The binder, a nanobody, covered a largely helical surface on a thioredoxin-like protein from Neocallimastigaceae. This surface mixed hydrophobic side chains with amides, glutamates and stretches of loop.

Target sequence: MADNTDNQEVLVTLYYSSVSGSYNIKQDQKELENIFYQFKIPYKSVDISLDENSNVKKTLHRENGRLVIPQVFVRDEYKASAEDIRVAIEEANLYGFLGVPEYTIIKSMSSAPGTNLSDLAQ

Starting nanobody: QVQLQESGGGLVQAGGSLRLSCTASGRTSSILNMGWFRQAPGKDREFVAAIIWIDGRTDNAGSVKGRFTISRDNAKNTVYLQMNSLKPEDTAVYYCAALILNKVKGYTLKNYWGQGTQVTVSS

Structure prediction before any mutation:
């Protein structure tokens, strides 16, 4: 199985809060969503402010007693804060840091239905 | 903003060798990977070889494996394609491609293409 189906496996979970009053938290959440979109990293989002997620919220990573918001899990283990992600990008190692498949120029050609090189020339 | 400049194409006899170069220039944050594609007259563009920038892992199309070698010079933002044992069927325009991260107002990951360089292998 070495085709586009590998890009559909969801290894990353973004835990976020839809009700945060903090400008910085809101900006971090938007930034992480854009990063995952741009790097073509499949992810699911979990809103920790919802009552249905109250048990999951108890298991999340804390620093100095404070819940880290937003935070990123890979394969169901805490992996990163927003700042950790920024550092990984500055080191040109986001895929390696997260332990997820690399997005490549080969995959960019084959990841969309009907994509061919003539589309890229435009 | 970002430009890819190929060089090294030309006319060569079958069995000969050529070395292509491609340099990425302009305002770039980081190259994620670079590679080569080729297009023969009347055919679709096809993958030739690629290199993952951070660790140097490579991938080659089956039709060129053992004959072509991709490499890079990190300091010069340059990728090379060493083409040995050339055959008439290698005749094509060779295009450099790169997947590059830009950090102007957030992150944007984009494909870039060179203008192409002609390789002609005569029998």
């Amino acid at each position: 199985m070495a085709d586009n189906t590998d890009n559909q496996e969801v290894l990353v979970t973004l835990y976020y809060s839809s009700v945060s009053g903090s400008y910085n938290i809101k900006q971090d959440q938007k930034e992480l969503e854009n990063i995952f979109y741009q790097f073509k990293i499949p992810y699911k989002s979990v809103d920790i402010s919802l009552d249905e997620n109250s048990n999951v919220k108890k298991t999340l990573h804390r620093e100095n007693g404070r819940l880290v918001i937003p935070q990123v899990f890979v394969r169901d283990e805490y992996k990163a804060s927003a700042e950790d992600i920024r550092v990984a990008i500055e080191e040109a190692n986001l895929y390696g840091f997260l332990g997820v498949p690399e997005y490549t120029i080969i995959k960019s050609m084959s990841s969309a239905p009907g994509t061919n090189l003539s589309d890229l020339a435009q | 903003q970002v430009q890819l400049q190929e060089s090294g194409g030309g006319l060569v006899q079958a069995g000969g060798s050529l070395r292509l170069s491609c340099t990425a220039s302009g305002r770039t944050s980081s190259i994620l990977n670079m590679g080569w594609f080729r297009q023969a007259p009347g055919k679709d563009r096809e993958f030739v070889a690629a290199i993952i920038w951070i660790d140097g892992r490579t991938d080659n199309a089956g039709s060129v494996k053992g004959r072509f070698t991709i490499s890079r010079d990190n300091a010069k933002n340059t990728v090379y394609l060493q083409m040995n044992s050339l055959k008439p069927e290698d005749t094509a325009v060779y295009y450099c491609a790169a997947l590059i991260l830009n950090k102007v107002k957030g992150y944007t990951l984009k494909n870039y293409w060179g203008q192409g360089t002609q390789v002609t292998v005569s029998s």

All structures and binding outcomes here came from computation, and none was measured. Nanobody residues are numbered sequentially along the chain. Each trial was compared with the reference, the best design up to that point.

## Trial 1: A97V

With A97V in CDR3, the design scored about level with the reference. Alanine had only grazed target Ile105, whereas valine packed against it. Elsewhere, binder Lys103 lost its salt bridge to target Glu90. The closer packing brought no net gain, and Ala97 stayed.

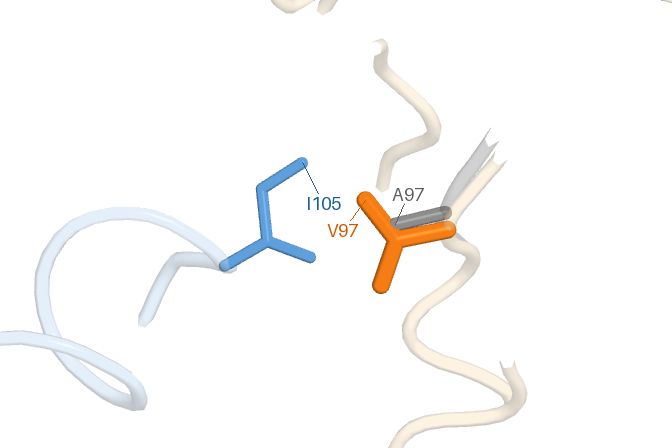
A97V is shown near target Ile105, with the old side chain gray, the new one orange and target residues blue. These views use one predicted model apiece and draw its polar contacts as dashes; the text follows the consensus of the predictions, so the two can differ.

## Trial 2: K103F/L109F

The CDR3 pair K103F/L109F scored far below the reference and was dropped. Lys103 had formed a salt bridge with target Glu90, while Leu109 had packed against target Gln38 and hydrogen-bonded to it through the backbone. The variant could not be placed reliably on the target. Lost charge or added bulk might have been responsible, but neither replacement was tested alone.

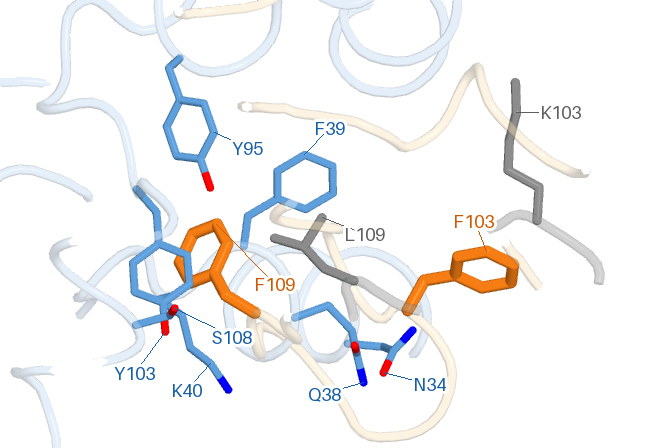
K103F/L109F is overlaid on the earlier pose, near target Gln38, Phe39 and Tyr103.

## Trial 3: Y107Q

Y107Q made the nanobody far less likely to bind, by the model, and was rejected. Tyr107 in CDR3 had rested against target Ile35 and Ile89, with a backbone hydrogen bond to target Asn34. The variant's binding position was uncertain. Glutamine could in principle make the same backbone bond, so the missing aromatic ring was the likelier cause.

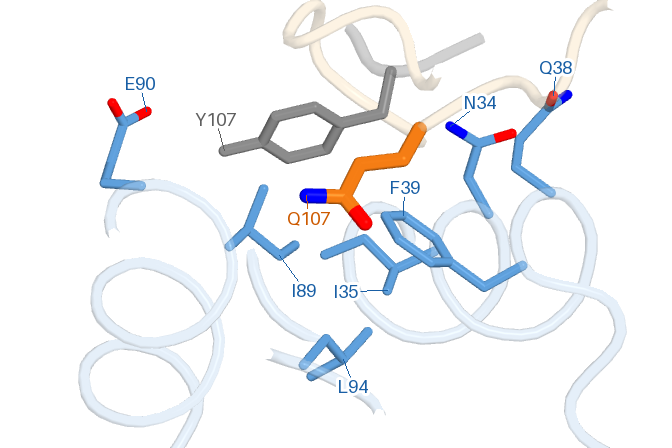
Y107Q is overlaid on the earlier pose, near target Asn34, Ile35 and Ile89.

## Trial 4: I52R

I52R in CDR2 scored above the reference and was carried forward. Isoleucine had merely packed against target Glu102, whereas arginine formed a salt bridge with it. The complementary charge apparently outweighed losses elsewhere, including the hydrogen bond from binder Asn33 to the backbone of target Tyr103.

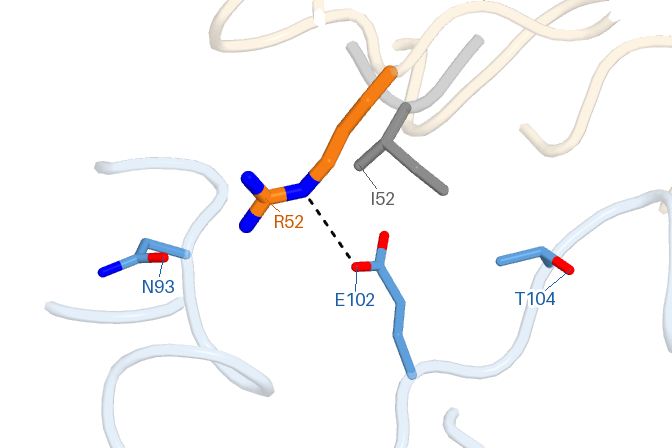
I52R is shown with target Asn93, Glu102 and Thr104.

## Trial 5: L32M

The model judged L32M more likely to bind, and it joined Arg52 in the reference. At this CDR1 position, leucine and methionine both only brushed target Phe39, so direct contacts did not explain the gain. Binder Leu99 did acquire packing against target Ile105, suggesting an indirect effect.

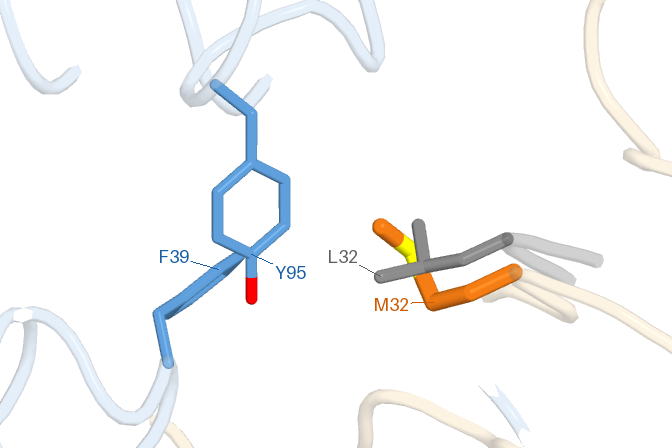
L32M is shown with target Phe39 and Tyr95.

## Trial 6: I54R/K103N

I54R/K103N scored well below the reference and was discarded. Ile54 in CDR2 had packed against target Ala92. Arginine kept that contact and added hydrogen bonds to the Ala92 backbone and to target Asn93. Lys103, by then just grazing target Ile89, gave way to an asparagine with no lasting contact. The binder shifted despite the added bonds, and neither replacement could be blamed individually.

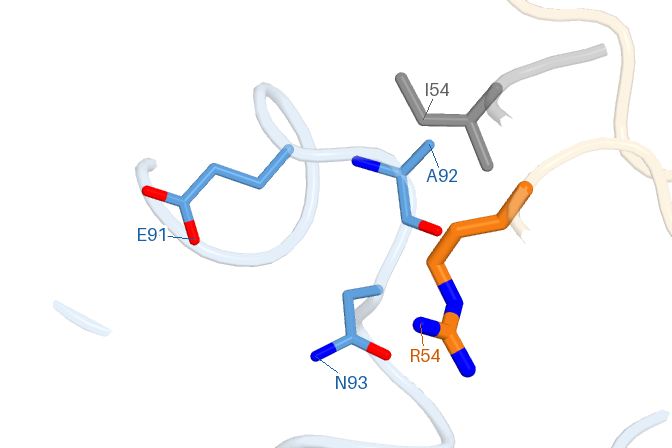
I54R is shown with target Glu91, Ala92 and Asn93.

## Trial 7: I54V/G106Q

The I54V/G106Q variant scored above the reference, and both replacements were kept. Valine preserved the packing against target Ala92. In CDR3, glutamine reached target Asn34, where glycine had made no stable contact, and binder Lys103 gained a salt bridge to target Glu31. These contacts plausibly helped, although the credit belonged to the pair.

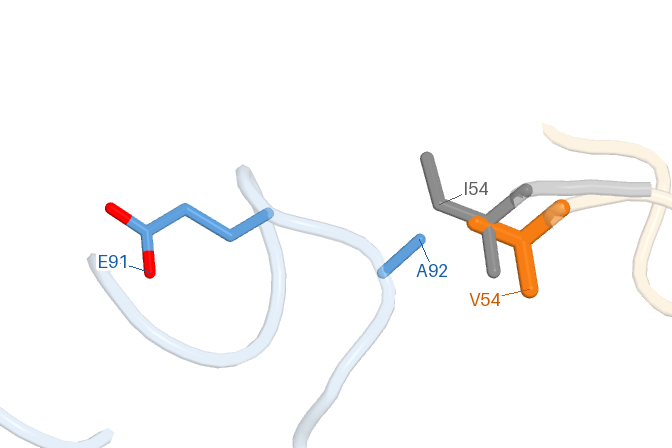
I54V is shown with target Glu91 and Ala92.

## Trial 8: R52M

R52M left the design less likely to bind, by the model, so Arg52 remained. Uncharged methionine packed against target Thr104 and gave up arginine's packing and salt bridge with target Glu102. Binder Arg57 paired with that glutamate instead, apparently without fully compensating. As in trial 4, a positive charge seemed to suit position 52.

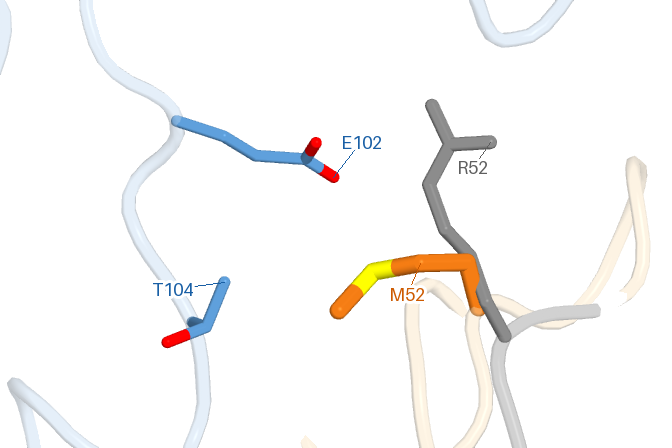
R52M is shown with target Glu102 and Thr104.

## Trial 9: Q106T

Q106T scored much the same as the reference, which kept Gln106. The shorter threonine made only glancing contact with target Asn34, where glutamine had packed. Close packing here therefore seemed dispensable.

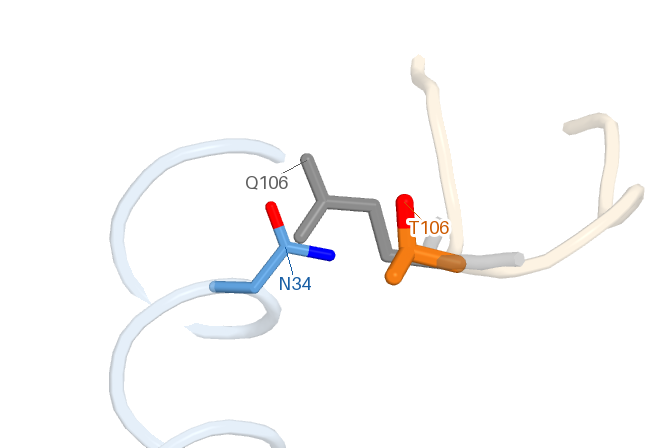
Q106T is shown with target Asn34.

## Trial 10: L99V

With L99V in CDR3, the design fell far below the reference and was set aside. Leucine had spanned target Tyr103, Thr104 and Ile105, but valine packed against Ile105 and Ile106. The binder moved, and its Asn33 lost a hydrogen bond to the backbone of target Ile105. Valine, one carbon shorter and branched nearer the backbone, probably lacked the necessary reach.

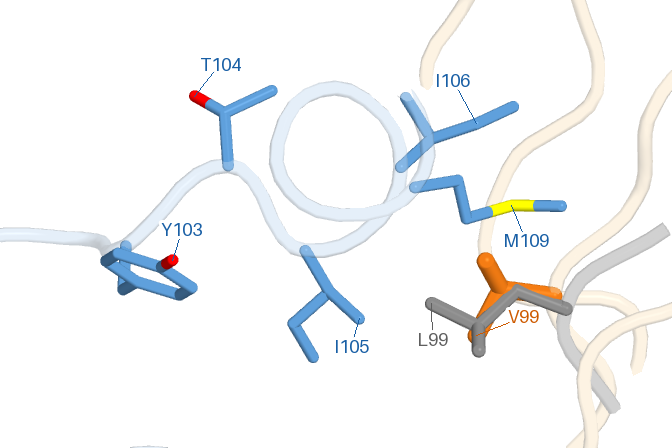
L99V is shown with target Tyr103, Thr104, Ile105 and Ile106.

## Trial 11: N33Q/R52M

By the model, N33Q/R52M was much less likely to bind, and it was not kept. Asn33 in CDR1 had packed against target Ile105 and hydrogen-bonded to its backbone. The longer glutamine bonded to the backbones of target Tyr103, Ile105 and Ile106, but the pose changed and binder Asn111 lost its bond to target Ser108. Met52 touched target Glu102 without a salt bridge. R52M alone had cost less, suggesting that glutamine added to the damage.

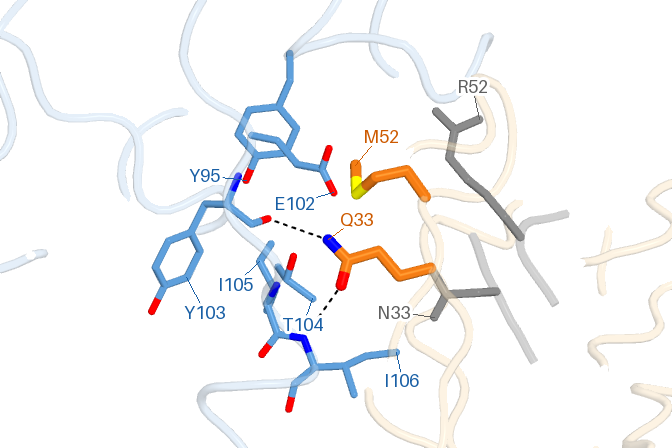
N33Q/R52M is shown with target Glu102, Tyr103, Thr104, Ile105 and Ile106.

## Trial 12: N33A

N33A scored far below the reference, which retained Asn33. Alanine's side chain could not hydrogen-bond to the backbone of target Ile105 and only skimmed target Met109. As the binder shifted, its Leu99 left target Tyr103 and Thr104, and its Asn111 lost the bond to target Ser108. Asparagine thus appeared to hold neighboring contacts in register.

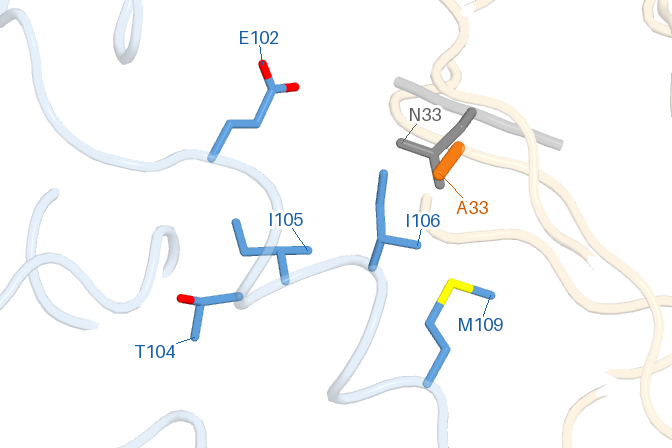
N33A is shown with target Thr104, Ile105, Ile106 and Met109.

## Trial 13: N33S

The N33S variant was far less likely to bind, by the model, and was rejected. Serine packed against target Ile106 and did not reproduce asparagine's bond to target Ile105. The pose moved, with the same losses at binder Leu99 and Asn111 as in trial 12. A short polar side chain was apparently not enough.

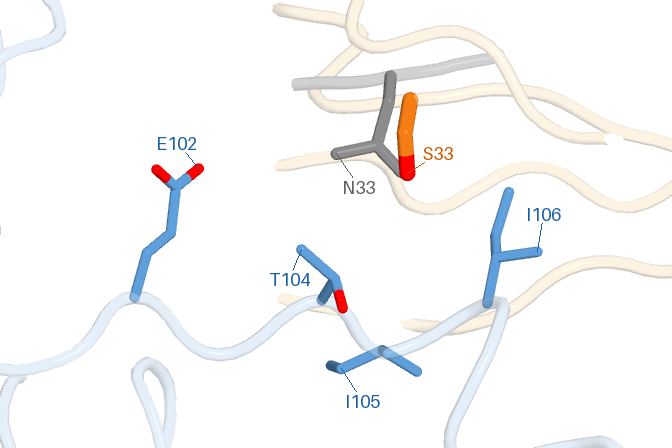
N33S is shown with target Thr104, Ile105 and Ile106.

## Trial 14: G35L

G35L in CDR1 scored far below the reference, so Gly35 stayed. Glycine had lain just within reach of target Ile105, while leucine packed against target Ile106 and Met109. The binder was displaced, separating its Asn33 from target Ile105 and its Leu99 from target Tyr103. The space left by glycine probably allowed the target to sit close.

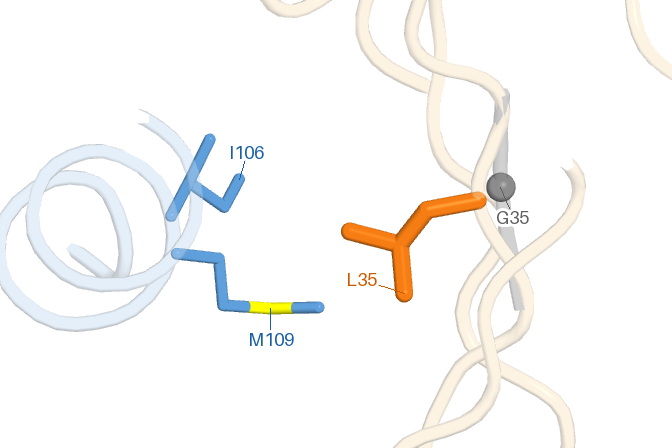
G35L is shown near target Ile106 and Met109, with the old binder overlaid on the new pose.

## Trial 15: N33Y

N33Y made binding much less likely in the model and was discarded. Tyrosine traded asparagine's contacts with target Ile105 for a hydrogen bond to target Glu102 and packing against target Ile106. The binder shifted, and its Leu99 again lost target Tyr103 and Thr104. Like the smaller and longer substitutes before it, tyrosine seemed unable to match asparagine's geometry.

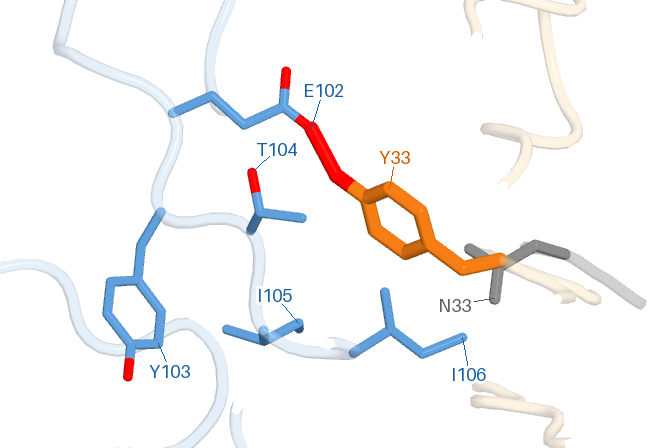
N33Y is shown with target Glu102, Ile105 and Ile106.

## Trial 16: A97G

A97G scored on a par with the reference and was not adopted. Alanine by then packed against target Ile105, which glycine scarcely reached. The pose shifted, and framework Trp113 gained contact with that isoleucine, perhaps compensating. Together with trial 1, this suggested some tolerance among small residues at position 97.

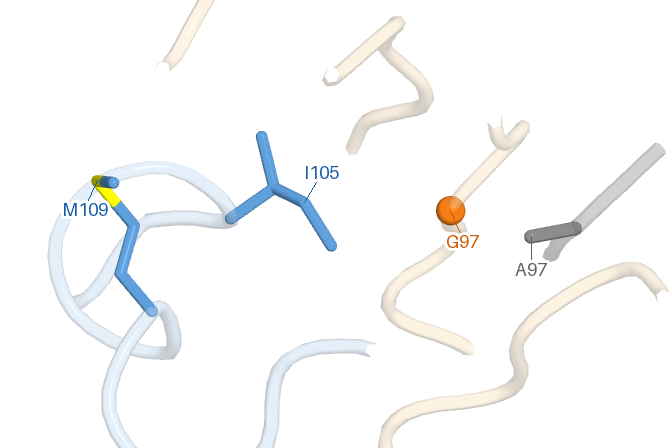
A97G is shown with target Ile105 and Met109.

## The final design and the target's preferences

The best design carried L32M/I52R/I54V/G106Q. It scored far above the starting nanobody, and its interface was predicted with confidence.

Final nanobody: QVQLQESGGGLVQAGGSLRLSCTASGRTSSIMNMGWFRQAPGKDREFVAAIRWVDGRTDNAGSVKGRFTISRDNAKNTVYLQMNSLKPEDTAVYYCAALILNKVKQYTLKNYWGQGTQVTVSS

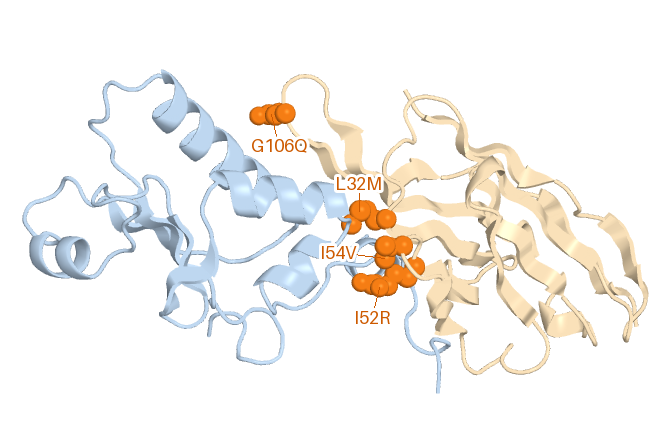
The final complex is shown with the target pale blue, the binder pale orange and side chains that differ from the start as orange spheres.

The predictions favored a close fit around target Ile105, with binder Asn33 bonding to its backbone, Gly35 leaving room and Leu99 spanning target Tyr103 through Ile105. They also favored aromatic Tyr107 against target Ile35 and Ile89, and positively charged Arg52 opposite target Glu102. Methionine was preferred to leucine at binder position 32, while Val54 and Gln106 were supported as a pair. Binder positions 97 and 106 tolerated some variation.

Framework Phe37, Phe47 and Trp113 covered target Ile106 and Met109, though they were never varied. Binder Lys103 paired with target Glu31 and Leu109 lay against target Gln38, but neither was tested alone.

The predictions argued against replacing Asn33, adding bulk at binder position 35, shortening Leu99, or removing the ring of Tyr107 or the charge of Arg52. On this surface, extra hydrogen bonds or packing did not make up for disturbing the fit around target Ile105.